The site on this bacterial plasmid stabilization protein posed a mixed chemical problem. A binder had to meet the polar backbone of a strand, cover aromatic and aliphatic side chains, and accommodate both acidic residues and a group of lysines.

Target sequence: MIEIVWGPRFKRAYKKKLKQYPEIKQQLSAALNLFAKNPYHPLLKTHKLGGPLKWNYAFSLGYDLRVVFKFLDKEEVFLETIGTHEEVY

Starting nanobody (VHH): QVQLQESGGGLVQPGGSLRLSCAASGFTVDDYMMGWFRQAPGKEREFVAASIPGGLFTNYADSVKGRFTISTDNAKNTVYLQMNSLNSGDTAVYYCAASDIIRWRGRRPSYYNYWGQGTQVTVSS

In silico complex, binder last:
Amino acid sequence: MIEIVWGPRFKRAYKKKLKQYPEIKQQLSAALNLFAKNPYHPLLKTHKLGGPLKWNYAFSLGYDLRVVFKFLDKEEVFLETIGTHEEVY
Amino acid sequence: QVQLQESGGGLVQPGGSLRLSCAASGFTVDDYMMGWFRQAPGKEREFVAASIPGGLFTNYADSVKGRFTISTDNAKNTVYLQMNSLNSGDTAVYYCAASDIIRWRGRRPSYYNYWGQGTQVTVSS
Repeated sequence: MIEIVWGPRFKRAYKKKLKQYPEIKQQLSAALNLFAKNPYHPLLKTHKLGGPLKWNYAFSLGYDLRVVFKFLDKEEVFLETIGTHEEVY
Repeated sequence: QVQLQESGGGLVQPGGSLRLSCAASGFTVDDYMMGWFRQAPGKEREFVAASIPGGLFTNYADSVKGRFTISTDNAKNTVYLQMNSLNSGDTAVYYCAASDIIRWRGRRPSYYNYWGQGTQVTVSS
């Protein structure tokens, strides 16, 4: 299983989103359980980003939210931030 | 400087309950990954429970799931472990642990930088 490290920007952004949308708590928990087993699980819709974010990936959390992350190594990832398409890109 | 102080251990009959407390200073528990571990004589320290800030996720060892509950009181800067339906396999020294680096699984002792001195829990008939 992959270990998932929370970045400080992700922690702050998640706390703000949780206050606005309490239901994302369960959505994120379910997504991270799938992610830990397989970062490319089809339900996550994980994809590589481009341009200034070319070293990053994103997976979906609900229709409008995504989590931006990077690999630290083959067994560890670092969560960068969470937000809507407009907030992230 | 970070300090963790456990309390609430003791002798209890099988089926009984205890609540452990971990008072923290030098940091805010809501900003840290908080964990409970235990160690029986002659055994390695084993994972019991972990809490990720904001109540996002609590993680439990299979042997305690459904019987133990980790919780946090931010006003007191304290983490609790409510232990119900205790049995002899729960006899151990219980340790509170903390890390400023949050890991989703949080199960390895090496993930934690700060440790309390431990509190003894003894379950005997």

All structures and outcomes were computed, not measured, with each effect judged by comparing the scores of predicted interfaces. Residues were numbered sequentially along each chain, without an antibody numbering scheme. Each step altered the template, the best design up to that point.

The first step, R103D, replaced a CDR3 arginine that lay against target Glu3 and formed a salt bridge with target Glu76. It was predicted to be very harmful. The model could not place the binder reliably, perhaps because a carboxylate now faced two glutamates.

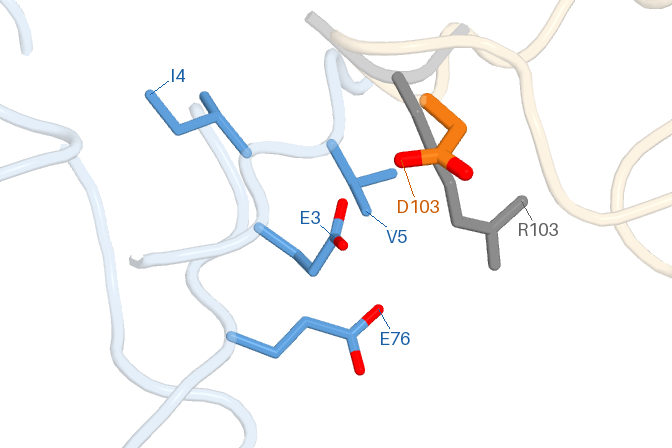
R103D with target Glu3, Ile4, Val5 and Glu76, showing the old side chain in gray, the new one in orange and target residues in blue. In every panel, a dashed line is a polar contact in that particular model; only those that persist from model to model count as bonds in the text.

I102E and R103Y were tried together. Binder Ile102 had touched target Trp6 and Lys11 and shared a backbone hydrogen bond with Trp6, while Arg103 had met the two glutamates. The pair was far inferior by the score and gave no dependable pose. Charge beside Trp6, loss of the arginine, or both could have been responsible.

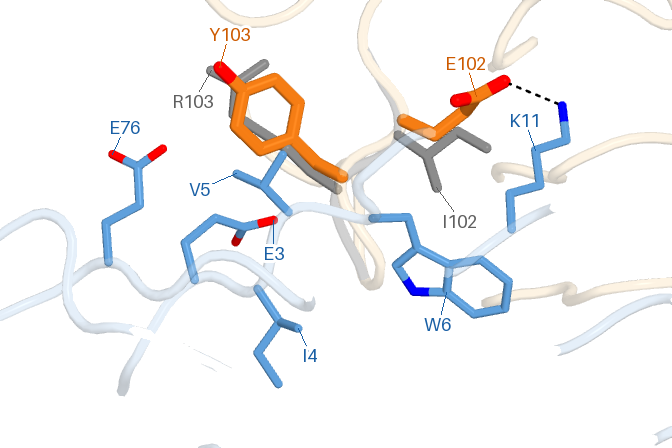
I102E and R103Y with target Glu3, Trp6, Lys11 and Glu76.

R103N put a neutral amide in place of the same salt-bridging arginine. A much weaker binder was expected, and its position was again uncertain. Since asparagine carries no charge, repulsion alone seemed insufficient to explain the sensitivity of this position.

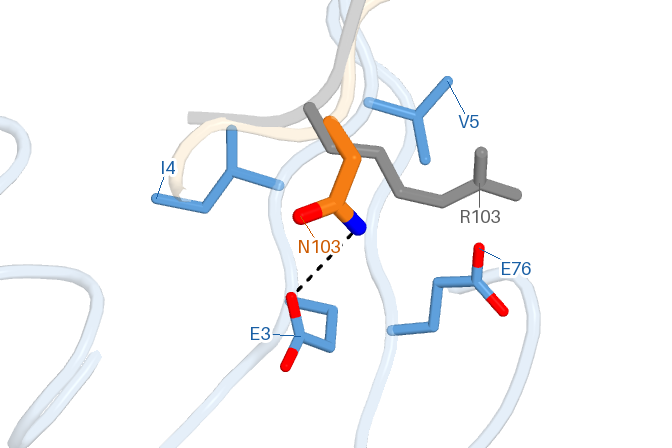
R103N with target Glu3, Val5 and Glu76.

W104D removed a CDR3 tryptophan that contacted target Ile4, Trp6, Ser29 and Leu32, hydrogen-bonded to Asn33, and bonded through its backbone to Glu3 and Ile4. The change was predicted to be harmful. Aspartate retained only the backbone bond to Ile4, and probably could not cover the largely nonpolar surface between strand and helix.

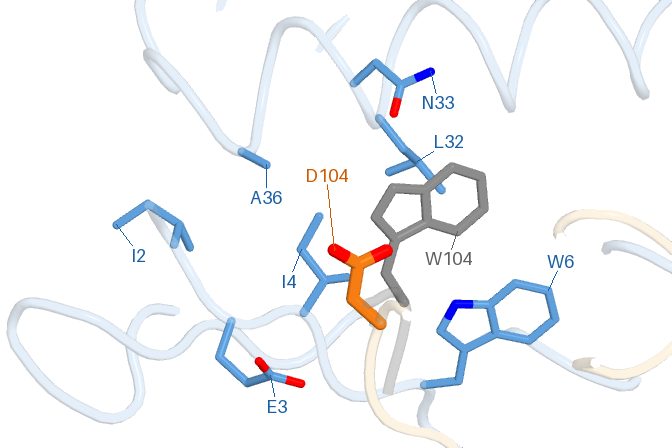
W104D with target Ile4, Trp6, Leu32 and Asn33.

In CDR1, D30S altered a residue that only grazed target Lys15. The prediction was that it was harmless, with no clear gain. Serine made no lasting contact, consistent with a position at the margin of the interface.

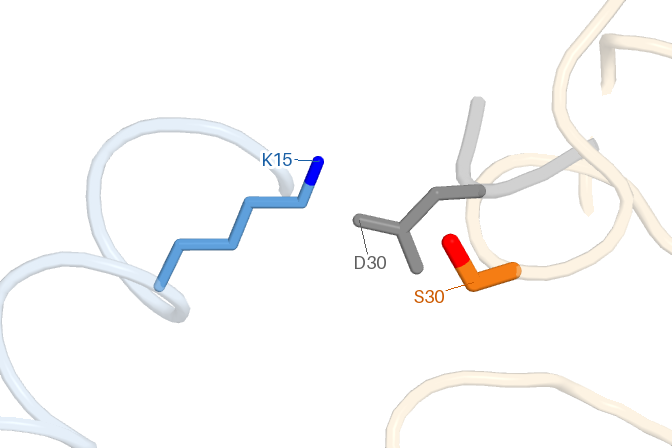
D30S with target Lys15.

R103P exchanged the arginine beside target Glu3 and Glu76 for proline. By the score, this design was far inferior. No trustworthy pose emerged. Like the other replacements, proline lacked a long cationic side chain, and its ring may also have constrained the loop.

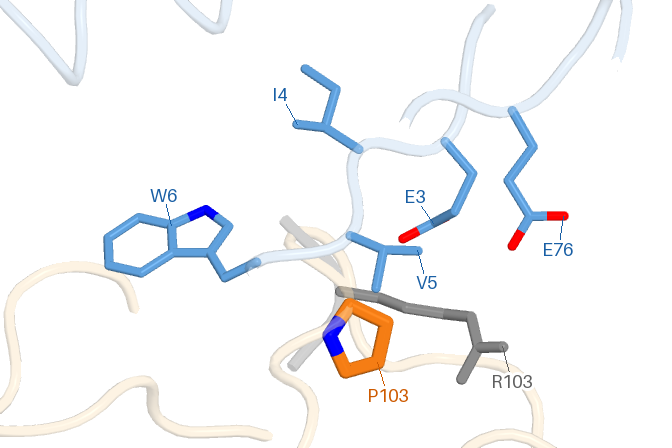
R103P with target Glu3, Val5 and Glu76.

Y111I changed a CDR3 tyrosine that rested on target Glu3. The variant was expected to be a weaker binder. Isoleucine had no stable contact, and binder Arg105 traded its backbone bond to Glu3 for a hydrogen bond to target Asn33. The tyrosine may have helped hold the loop along the strand.

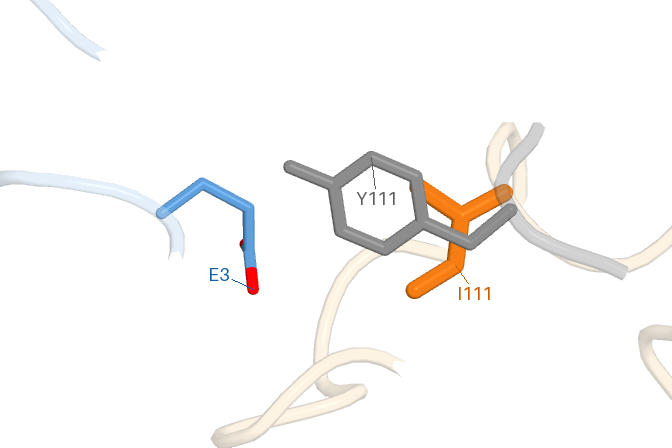
Y111I with target Glu3.

The next step combined L56I in CDR2, where leucine touched target Trp6 and Tyr14, with I102F, where isoleucine touched Trp6 and Lys11. Together they were predicted to be helpful, and both entered the template. Phe102 kept its predecessor's contacts, whereas Ile56 only brushed target Lys25. Binder Gly106 gained a backbone bond to Glu3, although the Arg103 salt bridge and the Tyr111 contact disappeared. An aromatic ring plausibly suited Trp6, but neither change could be credited alone.

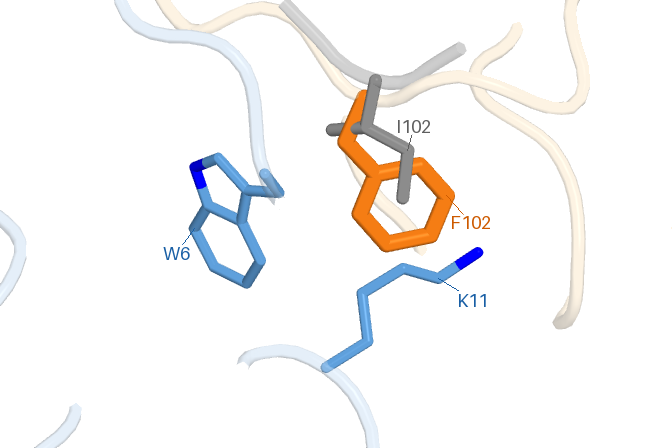
I102F with target Trp6 and Lys11.

D100R reversed the charge of a CDR3 residue that had a backbone hydrogen bond to target Lys11. The result was superior by the score and became the template. Arg100 itself hardly reached Lys11, while binder Ile56 and Phe57 gained contacts with target Gln26 and Lys25, respectively. The local contacts did not explain the gain.

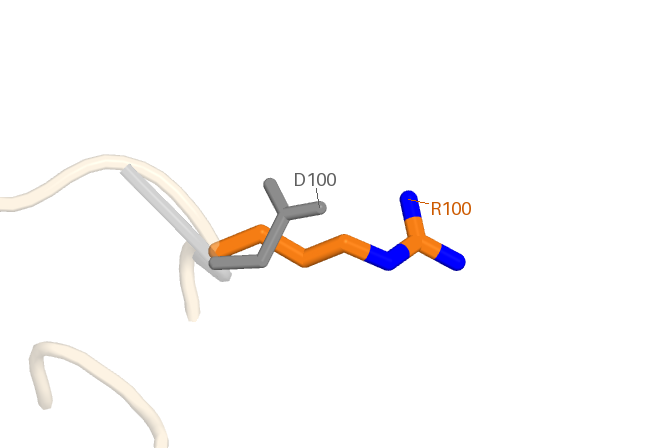
D100R, with no target residue near enough to be drawn.

G54T was then paired with W104D. Gly54 in CDR2 had a backbone bond to target Lys25, and Trp104 spanned the strand and helix from Ile4 to Asn33. This combination was expected to bind much more weakly. Thr54 touched target Tyr14 instead of bonding to Lys25, and Asp104 held only Ile4. Losing the indole was a likely cause, given the earlier W104D result, but the contribution of threonine was unresolved.

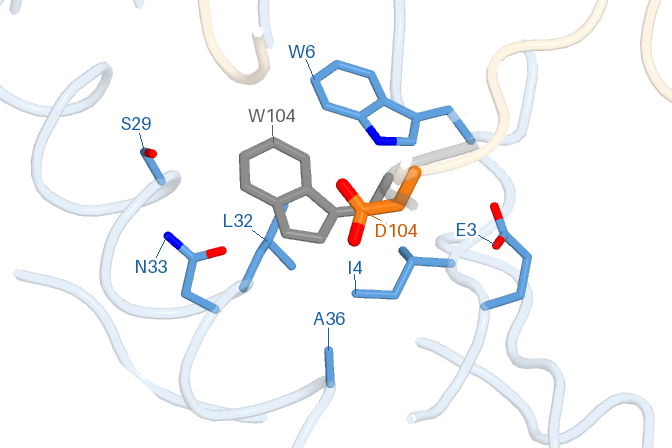
W104D with target Ile4, Trp6, Ser29, Leu32 and Asn33.

F57R replaced a CDR2 ring lying against target Trp6, Tyr14, Lys25 and Ser29. A stronger binder was expected, and the change was carried forward. Arg57 hydrogen-bonded to target Asn33, while binder Ile56 left Gln26 and settled against Trp6, Tyr14 and Leu28. The two neighbors appeared to divide the work, with arginine reaching a polar partner and isoleucine occupying the nonpolar space the ring had vacated.

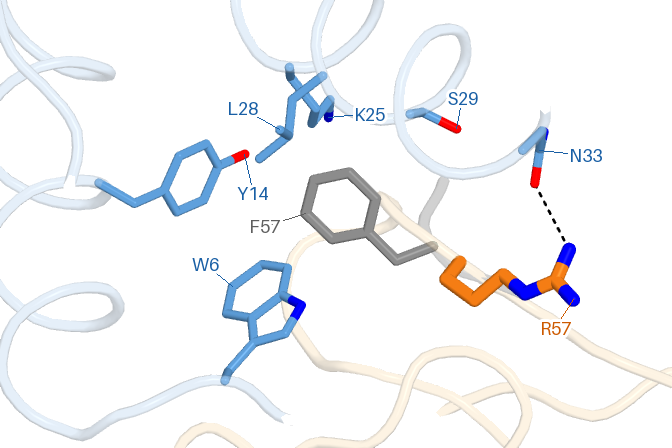
F57R with target Trp6, Tyr14, Lys25, Ser29 and Asn33.

W104K substituted lysine for the tryptophan that contacted target Ile4, Trp6, Ser29, Leu32 and Asn33. The predicted effect was severely harmful. The binder adopted a different pose, in which Lys104 had no persistent partner. With either charge disfavored here, the broad indole surface seemed to be what mattered.

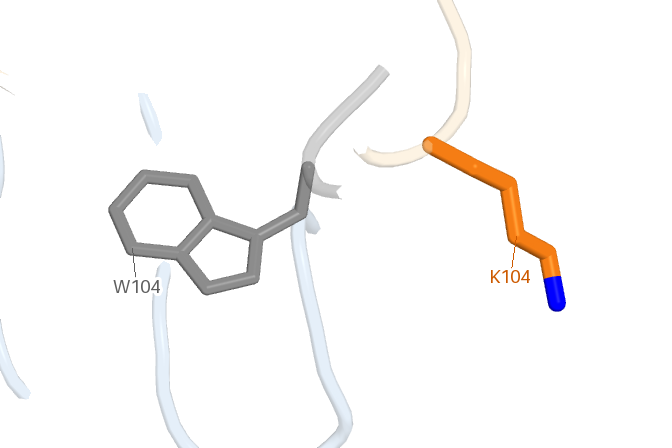
W104K, with the old binder laid onto the new pose and no target residue near enough to be drawn.

R100D restored aspartate where the template's arginine now had a backbone bond to target Lys11. The two designs were about level by the score, and Arg100 stayed. Asp100 made only marginal contact with Lys11. The earlier benefit of arginine may therefore have depended on the surrounding sequence, and did not establish a charge preference.

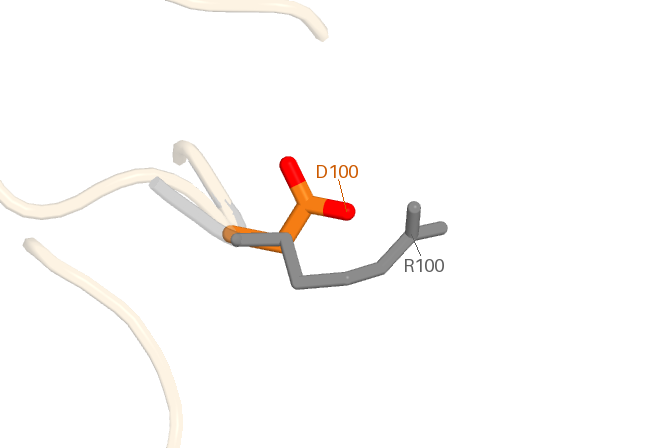
R100D, with no target residue near enough to be drawn.

R103S and Y111H altered two residues that both touched target Glu3 in this template. The double change was predicted to be very harmful. Ser103 contacted Glu3 and Val5, and binder His111 and Arg108 both engaged target Glu76, but binder Ile56 lost Tyr14, Lys25 and Leu28. New polar contacts apparently did not offset the poorer packing of CDR2. Both positions had been sensitive before, so the loss could not be assigned to either.

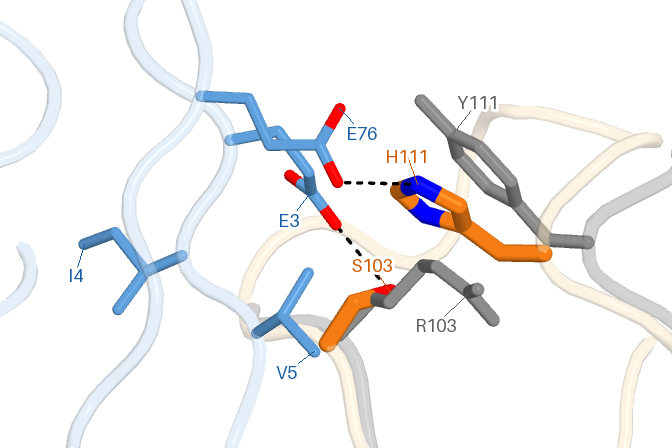
R103S and Y111H with target Glu3, Val5 and Glu76.

F102V shrank the side chain that lay against target Trp6 and Lys11. The valine design was inferior by the score. It kept the backbone bond and packing with Trp6 but lost Lys11, and binder Ile56 lost target Tyr14. Valine was probably too short to span both partners.

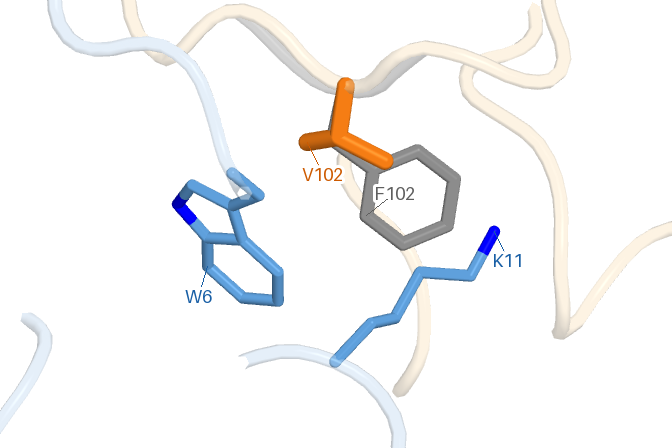
F102V with target Trp6 and Lys11.

I56F enlarged a residue that contacted target Trp6, Tyr14, Lys25, Leu28 and Ser29, with a backbone bond to Ser29. It was expected to give a weaker binder. The ring kept this packing and added Leu32, but the backbone bond vanished. Binder Arg57 and Trp104 both lost their hydrogen bonds to Asn33, and Trp104 also lost Trp6. The extra bulk probably crowded these neighbors.

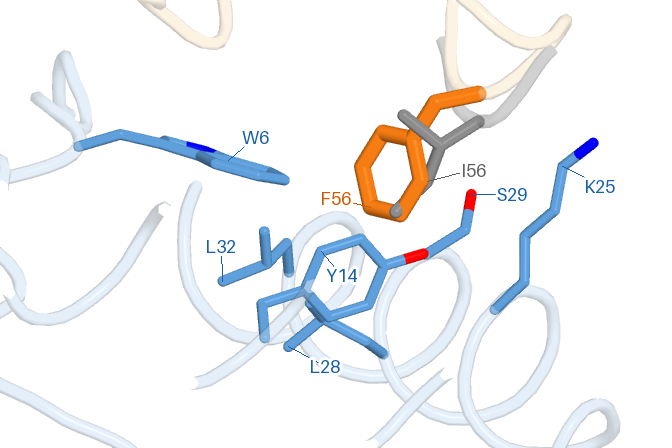
I56F with target Trp6, Tyr14, Lys25, Leu28, Ser29 and Leu32.

The best design overall carried L56I, F57R, D100R and I102F. It was far superior to the starting nanobody by the score, and its interface was predicted with confidence.

Final sequence: QVQLQESGGGLVQPGGSLRLSCAASGFTVDDYMMGWFRQAPGKEREFVAASIPGGIRTNYADSVKGRFTISTDNAKNTVYLQMNSLNSGDTAVYYCAASRIFRWRGRRPSYYNYWGQGTQVTVSS

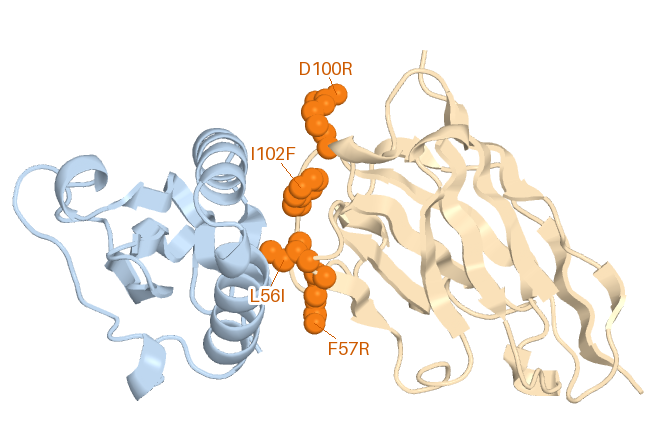
The final complex, with the target in pale blue, the binder in pale orange and side chains that differ from the start as orange spheres.

The predictions favored a CDR3 that followed the target strand through backbone bonds to Glu3, Ile4 and Trp6. Within that loop, they favored tryptophan at binder position 104 to bridge strand and helix, a large hydrophobic residue such as phenylalanine at 102, and arginine at 103 and tyrosine at 111 beside target Glu3. Arg103 remained in the best design even without its salt bridge. In CDR2, the preferred arrangement was isoleucine at 56 against target Trp6, Tyr14 and Leu28, with arginine at 57 reaching Asn33. Binder positions 30 and 100 appeared more tolerant. The predictions argued against either charge at 104, replacing the arginine at 103, a small side chain at 102, isoleucine at 111, and aromatic bulk at 56.